Engineer: The target is a metal ABC transporter ATPase from Burkholderiaceae, possibly just one domain of it. The site lies mostly on its beta strands and adjoining loops.

Target sequence: MGIDMQIVYLGFAGAAPLEAEAGAQLVRLARFSALVSHCHLAIEALRPGSSRPLYDVRLDLVTPARELKPIAHCADDDAKAAIRRAFDVAELALETAIGMERGH

The starting design, an 80-residue minibinder: SESFYHNLDYSFLSKAEQRRVERRARRLAARLLAEDREYFERITYSEFFDVVEARVHGMDPLTFIALANFAYDALRRRLQ

Backbone model:
């Protein structure tokens, strides 16, 4: 296992489906383990108790060289969708970084 | 704290380091509320993280994440 992940739930207790989604999304980043050592995922309920939920997802990466890379700040009424979008952004950023290293 | 439901693992910090970071976090939260209570009453975690990042330089990123999280928790507790 090359990338450590910590998940923070703010304003709600979390849920097993969200843990499962975050874990599945982290697998997408496994091929970039030379560029990422730690993943910090924060999930905040902005309207706790409301009939119109809104979740704010923040994703930050830490490199093996100990650099903090802010990646994404995504909001959605579906927390799983917000998680997926944050990792879409992360994957694109990491693909771009690899392309630049290869000197295309 | 009730703000963080999936407890973070801070074992990369010694007990003394964690206490120092927690104290710094409480001072930072108090200072920010004194500067602009109305803004910080309404701040989201993501916005708060950015504010702390703009103020704190040269810190190990894992230690920084702990500081930001302790400070957000301290901020929310002061607003309760």
């Amino acid at each position: 296992m090359g990338i450590d992940m910590q998940i923070v739930y703010l304003g709600f207790a979390g849920a097993a489906p969200l843990e499962a989604e975050a874990g599945a999304q982290l697998v997408r980043l496994a091929r970039f383990s030379a560029l990422v050592s730690h993943c910090h995922l924060a999930i905040e309920a902005l309207r706790p108790g409301s009939s119109r939920p809104l979740y704010d997802v923040r994703l930050d990466l830490v490199t093996p060289a100990r650099e903090l890379k802010p990646i994404a700040h995504c909001a959605d009424d579906d927390a799983k969708a917000a998680i997926r979008r944050a990792f879409d952004v992360a994957e694109l950023a990491l693909e771009t970084a690899i392309g630049m290293e290869r000197g295309h | 704290s009730e703000s963080f439901y999936h407890n973070l693992d801070y074992s990369f910090l010694s007990k003394a380091e964690q206490r120092r970071v927690e104290r710094r976090a409480r001072r930072l939260a108090a200072r920010l509320l004194a500067e602009d209570r109305e803004y910080f009453e309404r701040i989201t975690y993501s916005e708060f993280f950015d504010v702390v990042e703009a103020r704190v330089h040269g810190m190990d990123p894992l230690t920084f994440i702990a500081l930001a999280n302790f400070a957000y928790d301290a901020l929310r507790r002061r607003l309760q």

Analyst: All the structures and binding outcomes here are computed, not measured.

Engineer: Tell me whether Asp60→Lys, in the binder loop before helix 4, affects binding.

Analyst: It seems to: predicted binding weakens sharply. Binder Asp60 forms a salt bridge with target Arg66. Lysine would put two positive charges together, a likely cause, though the variant cannot be placed reliably on the target. The start remains the running best.

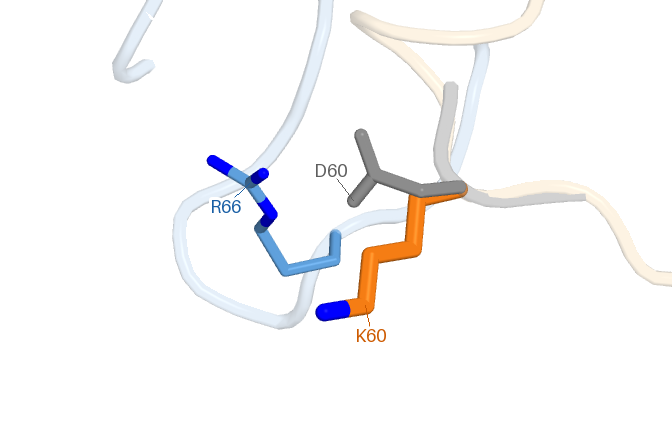
Binder Asp60→Lys, overlaid on the earlier pose, with the old side chain gray, the new one orange and target Arg66 blue. Here and below, any dashes link polar atoms that lie close in one sampled model; a bond that most other predictions lack is treated as absent in the text.

Engineer: Would you keep or drop Asp60→Ala at the same position?

Analyst: Drop it; modelled binding suffers. The bridge to target Arg66 disappears, and binder Pro61 loses target Leu68. Alanine brings no repelling charge, so the aspartate itself appears to be useful.

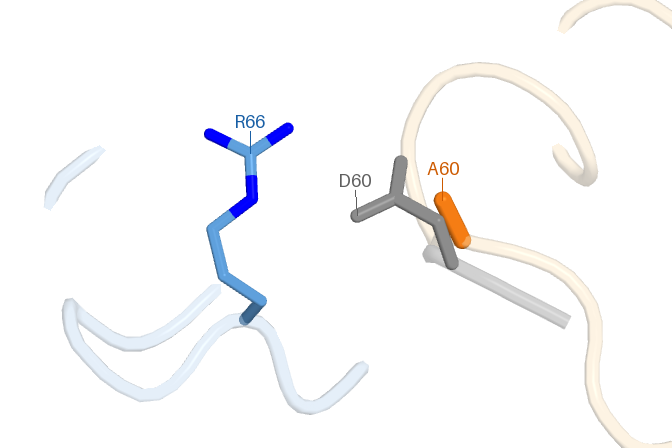
Binder Asp60→Ala beside target Arg66.

Engineer: Gain, loss or no change from Pro61→Asp, in binder helix 4?

Analyst: A predicted loss. Proline nestles against target Val62, Arg66, Glu67 and Leu68, while aspartate keeps only Val62. Binder Phe49 and Phe64 also lose target Leu68, and the neighbouring salt bridge breaks. A charged group probably suits this partly hydrophobic spot less well than a compact, rigid ring.

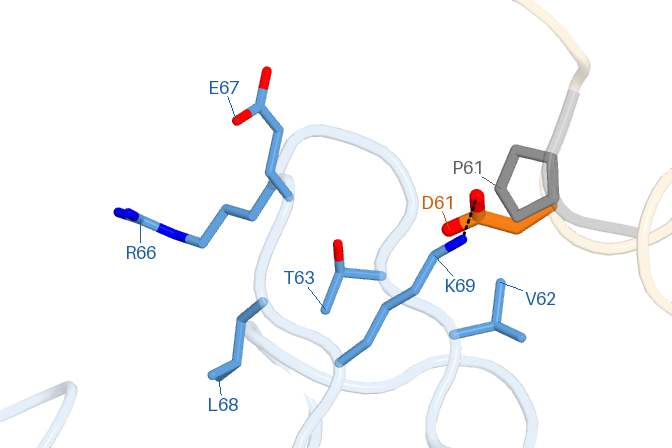
Binder Pro61→Asp among target residues including Val62, Arg66, Glu67 and Leu68.

Engineer: Does Ile65→His, further along helix 4, reduce the binder's affinity?

Analyst: No, computed affinity stays about level. Either side chain rests against target His40, which may explain the tolerance. The running best keeps isoleucine.

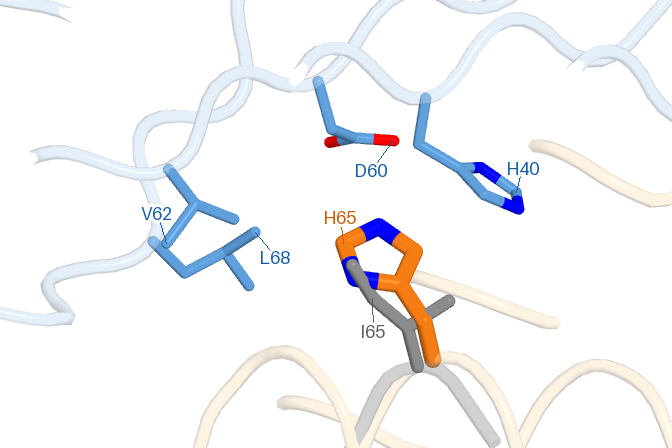
Binder Ile65→His with target His40, Asp60, Val62 and Leu68.

Engineer: In your view, does Ser3→Val, in the N-terminal loop, make the binder stick better?

Analyst: Yes, it is predicted to improve binding, and Val3 joins the running best. Both residues only graze target Tyr9, Leu10 and Gly11, and binder Tyr45 stops packing against target Arg58, so the contacts don't explain the gain. Valine's preference for an extended backbone might help beside a strand.

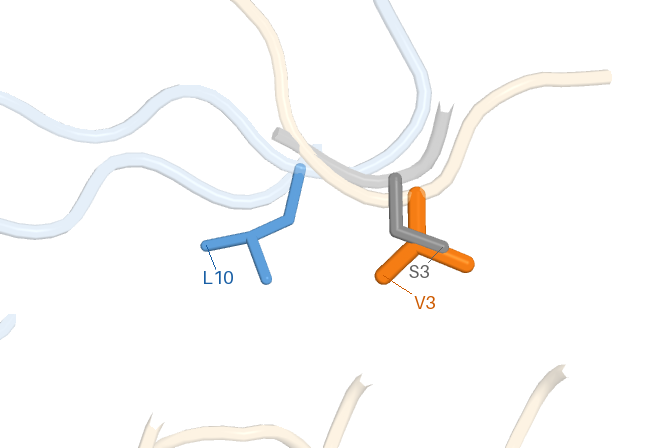
Binder Ser3→Val near target Leu10.

Engineer: Tell me whether Phe4→Tyr, next in that loop, affects binding.

Analyst: It doesn't appear to in the predictions, so Phe4 stays. Either ring makes only glancing contact with target Val8, Tyr9 and Leu10, and the added hydroxyl finds no steady partner in this variant.

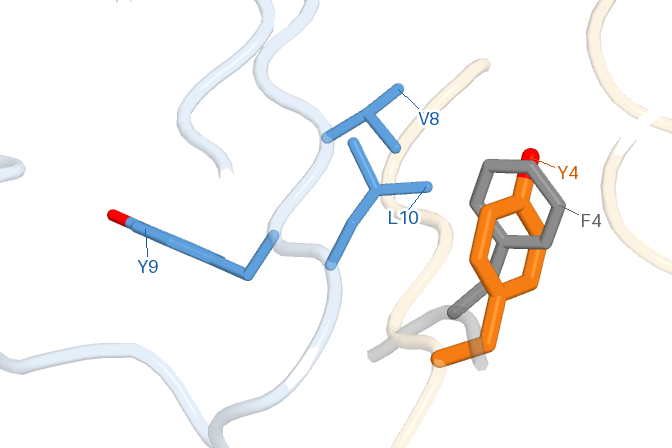
Binder Phe4→Tyr alongside target Val8, Tyr9 and Leu10.

Engineer: Would you keep or drop its neighbour, Tyr5→Leu?

Analyst: Either way; expected binding hardly shifts. Tyrosine lies against target Tyr9 and shares a backbone hydrogen bond with it. Leucine instead meets target Val8 and Leu10, while binder His6 picks up target Ala13. It looks like an even trade, and the running best is unchanged.

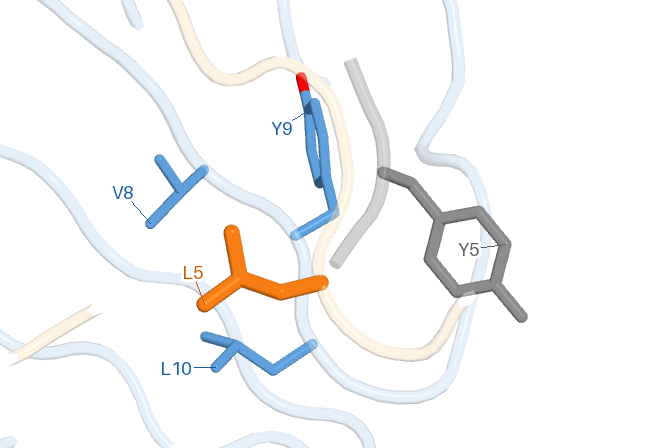
Binder Tyr5→Leu with target Val8, Tyr9 and Leu10, the old binder overlaid on the new pose.

Engineer: Gain, loss or no change from Glu53→Leu, in binder helix 3?

Analyst: A computed gain, so Leu53 is carried forward with Val3. Glutamate skims target Arg58, Leu68 and Pro70, and leucine skims only the latter two. Binder Leu62 also loses target Arg66. A nonpolar side chain may suit the nearby leucine and proline better, but such faint contacts don't settle the cause.

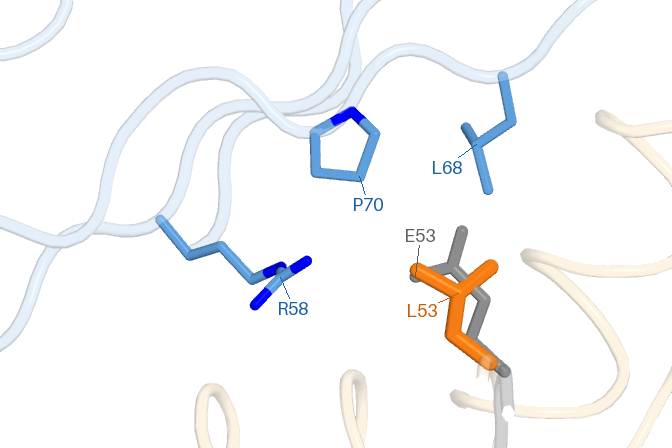
Binder Glu53→Leu near target Arg58, Leu68 and Pro70.

Engineer: Back in the N-terminal loop, does Phe4→Leu reduce affinity?

Analyst: No, it leaves predicted affinity about as is. Phe4 has no consistent partner in the running best. Leucine reaches target Leu10, and binder Leu62 regains target Arg66, yet the added packing brings no clear benefit and the mutation is set aside.

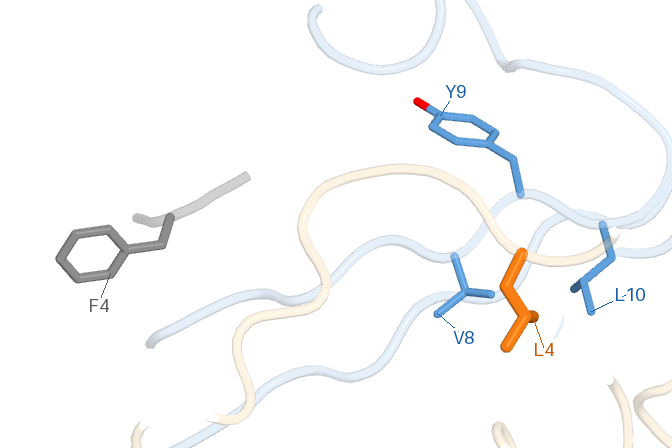
Binder Phe4→Leu with target Val8, Tyr9 and Leu10, the old binder overlaid on the new pose.

Engineer: Does Tyr5→Gly make the binder hold the target better?

Analyst: No, modelled binding stays roughly where it was, and Tyr5 remains. The tyrosine has no stable contact here, and glycine only brushes target Ile7, Val8 and Tyr9. Binder Phe4 takes up a backbone hydrogen bond with target Tyr9 and packs against Phe12 and Ala13, while binder Pro61 and Ile65 lose target Glu67 and Leu68, respectively. The loop seems able to settle in several ways.

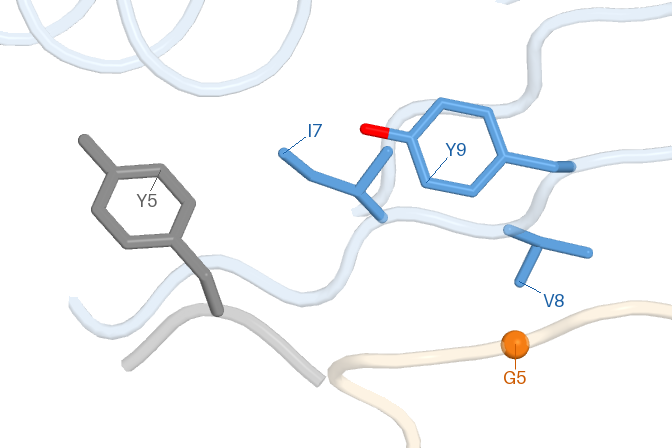
Binder Tyr5→Gly with target Ile7, Val8 and Tyr9, the old binder overlaid on the new pose.

Engineer: Tell me whether Tyr45→Met, in binder helix 3, affects binding.

Analyst: It seems to: predicted binding weakens, so Tyr45 stays. Tyrosine packs against target Leu10 and Ala42 and hydrogen-bonds to His40. Methionine keeps Leu10 and a backbone hydrogen bond to target Glu44, but loses Ala42 and His40. Binder Phe49 also loses target Leu68. New contacts from binder Asn69 to His40 and binder Tyr72 to Glu44 apparently cannot replace a ring with a polar tip.

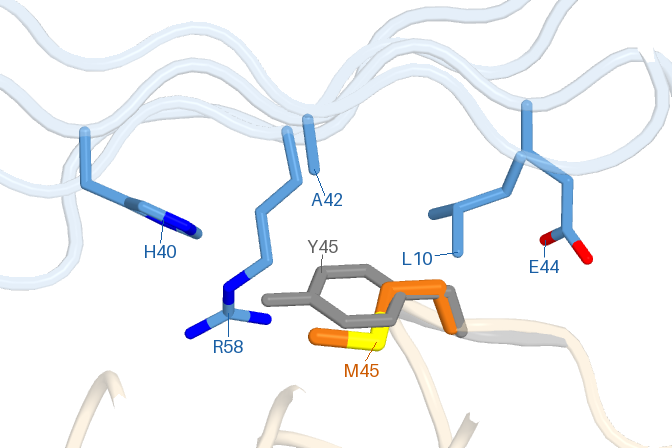
Binder Tyr45→Met among target Leu10, His40, Ala42, Glu44 and Arg58.

Engineer: The next step combines Phe4→Tyr and Tyr5→Leu with Phe70→Leu in helix 4. Keep it or drop it?

Analyst: Keep it; computed binding improves, and all three enter the running best. None of the replaced residues has a steady target contact. Now binder Tyr4 packs against target Leu10 and Gly11, pairs backbones with Gly11 and hydrogen-bonds to Glu44. Binder Leu5 covers target Val8 and Leu10, and binder His6 pairs backbones with target Tyr9 while touching Phe12 and Ala13. Binder Leu70 has no lasting contact, and Pro61 loses target Glu67.

The loop plausibly fits the target strand better, but no single mutation earns the credit. Both loop mutations are neutral alone on an earlier design, and Phe70→Leu is not isolated.

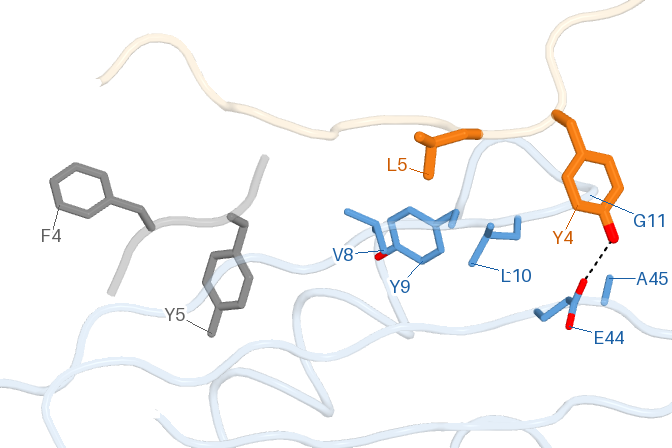
Binder Phe4→Tyr and Tyr5→Leu with target Val8 through Gly11, Glu44 and Ala45, the old binder overlaid on the new pose.

Engineer: Gain, loss or no change from Leu62→Phe, in binder helix 4?

Analyst: No real change is predicted. Leucine touches target His38, and the larger ring adds Val62 and Arg66. Binder Ser46 trades a hydrogen bond with target Arg58 for one with Asp56. Extra coverage here seems to buy little, so Leu62 stays.

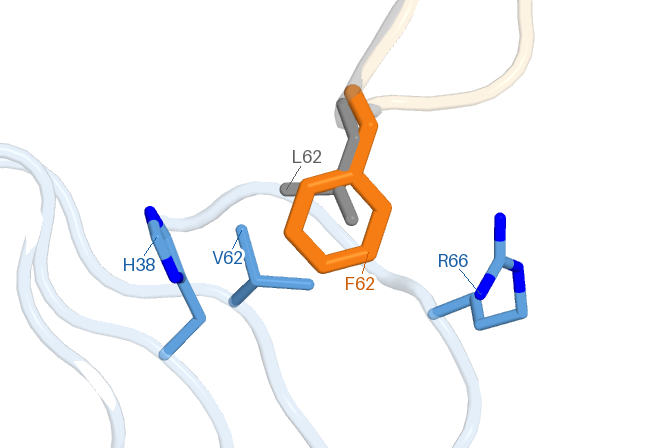
Binder Leu62→Phe with target His38, Val62 and Arg66.

Engineer: On this running best, does Ile65→His reduce affinity?

Analyst: No, expected affinity is again about the same. Isoleucine contacts target His40 and Leu68, and histidine only His40. Binder Tyr45 and Asn69 lose their hydrogen bonds to His40, and binder His6 stops packing against target Tyr9, while binder Pro61 regains target Glu67. The contacts don't explain why those losses cost so little. Ile65 is retained.

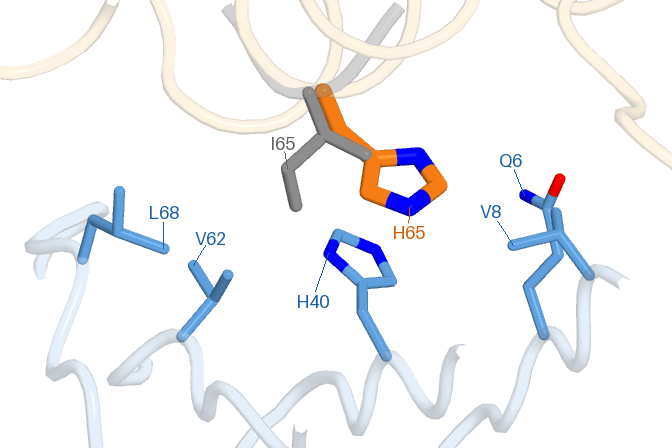
Binder Ile65→His with target Gln6, Val8, His40, Val62 and Leu68.

Engineer: Does the binder stick better with His6→Tyr in the loop, Ala25→Gly in helix 1 and Leu53→Tyr in helix 3 together?

Analyst: No, modelled binding barely moves, and none is carried forward. Tyr6 repeats histidine's contacts with target Tyr9, Phe12 and Ala13, including the backbone bond, which needs no particular side chain. Binder position 25 has no steady partner either way. Tyr53 keeps target Pro70 and adds Leu68, and binder Ser46 again switches a hydrogen bond from target Arg58 to Asp56. Opposing effects could be hidden within this step.

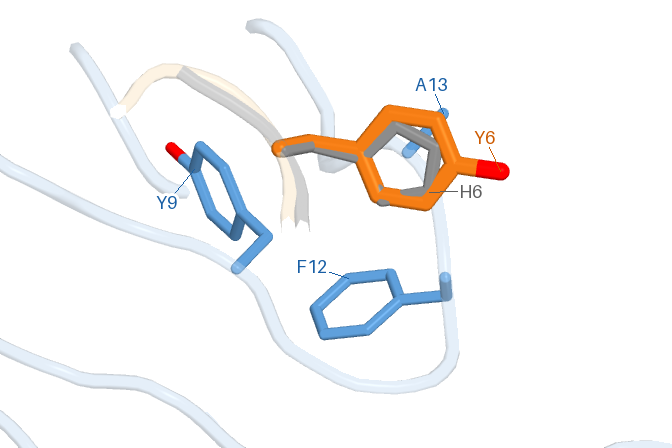
Binder His6→Tyr beside target Tyr9, Phe12 and Ala13.

Engineer: Tell me whether Arg20→Glu, in binder helix 1, affects binding.

Analyst: It isn't predicted to. Neither residue engages the target, which is probably why reversing the charge is tolerated. The running best keeps Arg20.

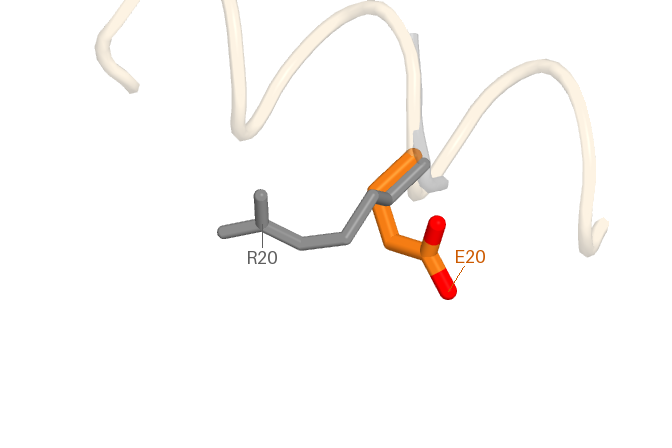
Binder Arg20→Glu, with no target residue close enough to draw.

Engineer: Would you keep or drop a variant with Arg24→Glu in helix 1, plus Pro61→Asn and Asn69→Glu in helix 4?

Analyst: Drop it; predicted binding suffers badly. Binder position 24 has no stable contact before or after. Asn61 keeps target Leu68 and hydrogen-bonds to the Arg66 backbone, but gives up proline's packing against Val62 and Arg66. Glu69 keeps the hydrogen bond to target His40 and adds Val8, while binder Tyr45 loses its His40 bond and Arg58 packing. Removing proline is a reasonable suspect, given Pro61→Asp, but this step cannot separate the three.

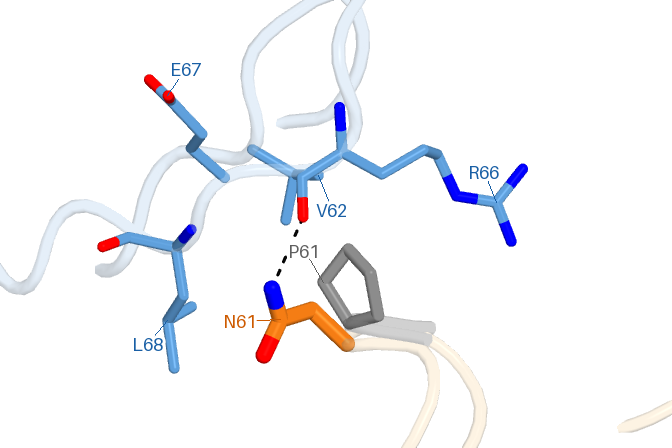
Binder Pro61→Asn with target Val62, Arg66, Glu67 and Leu68.

Engineer: Gain, loss or no change from Thr44→Arg, in the binder loop before helix 3?

Analyst: Essentially no computed change, so Thr44 stays. Both residues lean on target Leu46. Arginine also reaches target Asp56, though without forming a salt bridge, and binder Ser46 moves a hydrogen bond from target Arg58 to Asp56.

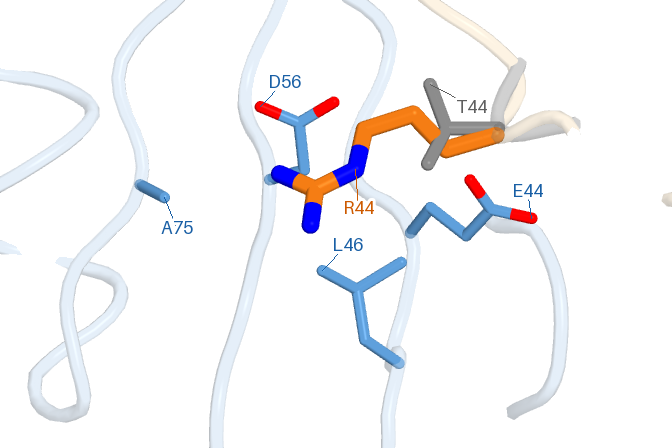
Binder Thr44→Arg with target Glu44, Leu46, Asp56 and Ala75.

Engineer: Which design ranks best overall?

Analyst: The one carrying Ser3→Val, Phe4→Tyr, Tyr5→Leu, Glu53→Leu and Phe70→Leu. Its predicted binding is far better than the start's, and its interface is modelled with confidence.

Its sequence: SEVYLHNLDYSFLSKAEQRRVERRARRLAARLLAEDREYFERITYSEFFDVVLARVHGMDPLTFIALANLAYDALRRRLQ

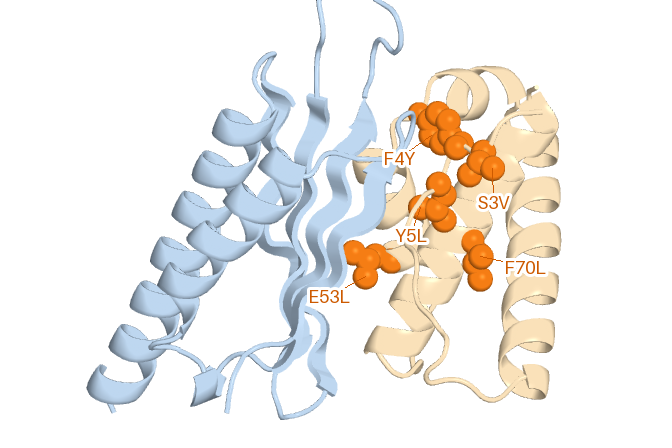
The whole final complex, with the target pale blue, the binder pale orange and side chains that differ from the start as orange spheres.

Engineer: What does this target want from a binder?

Analyst: The predictions favor three binder anchors: tyrosine at 45, spanning target Leu10, Ala42 and His40; aspartate at 60, pairing with target Arg66; and proline at 61, against target Val62 and Leu68. Around them, binder Ser46, Phe49 and Asp50 engage target Arg58, binder Phe64 meets target Leu68, and binder Tyr72 meets target Leu10 and Glu44, though no mutation tests these.

They also favor valine at binder position 3, leucine over glutamate at 53, and Tyr4, Leu5 and Leu70 as a set, with the loop backbone bonded to target Tyr9 and Gly11. Binder positions 20, 44, 62 and 65 tolerate the replacements tried, and extra contacts alone don't ensure a gain. The predictions argue against removing or reversing the charge at 60, putting a polar residue in place of Pro61, or trading the ring of Tyr45 for methionine.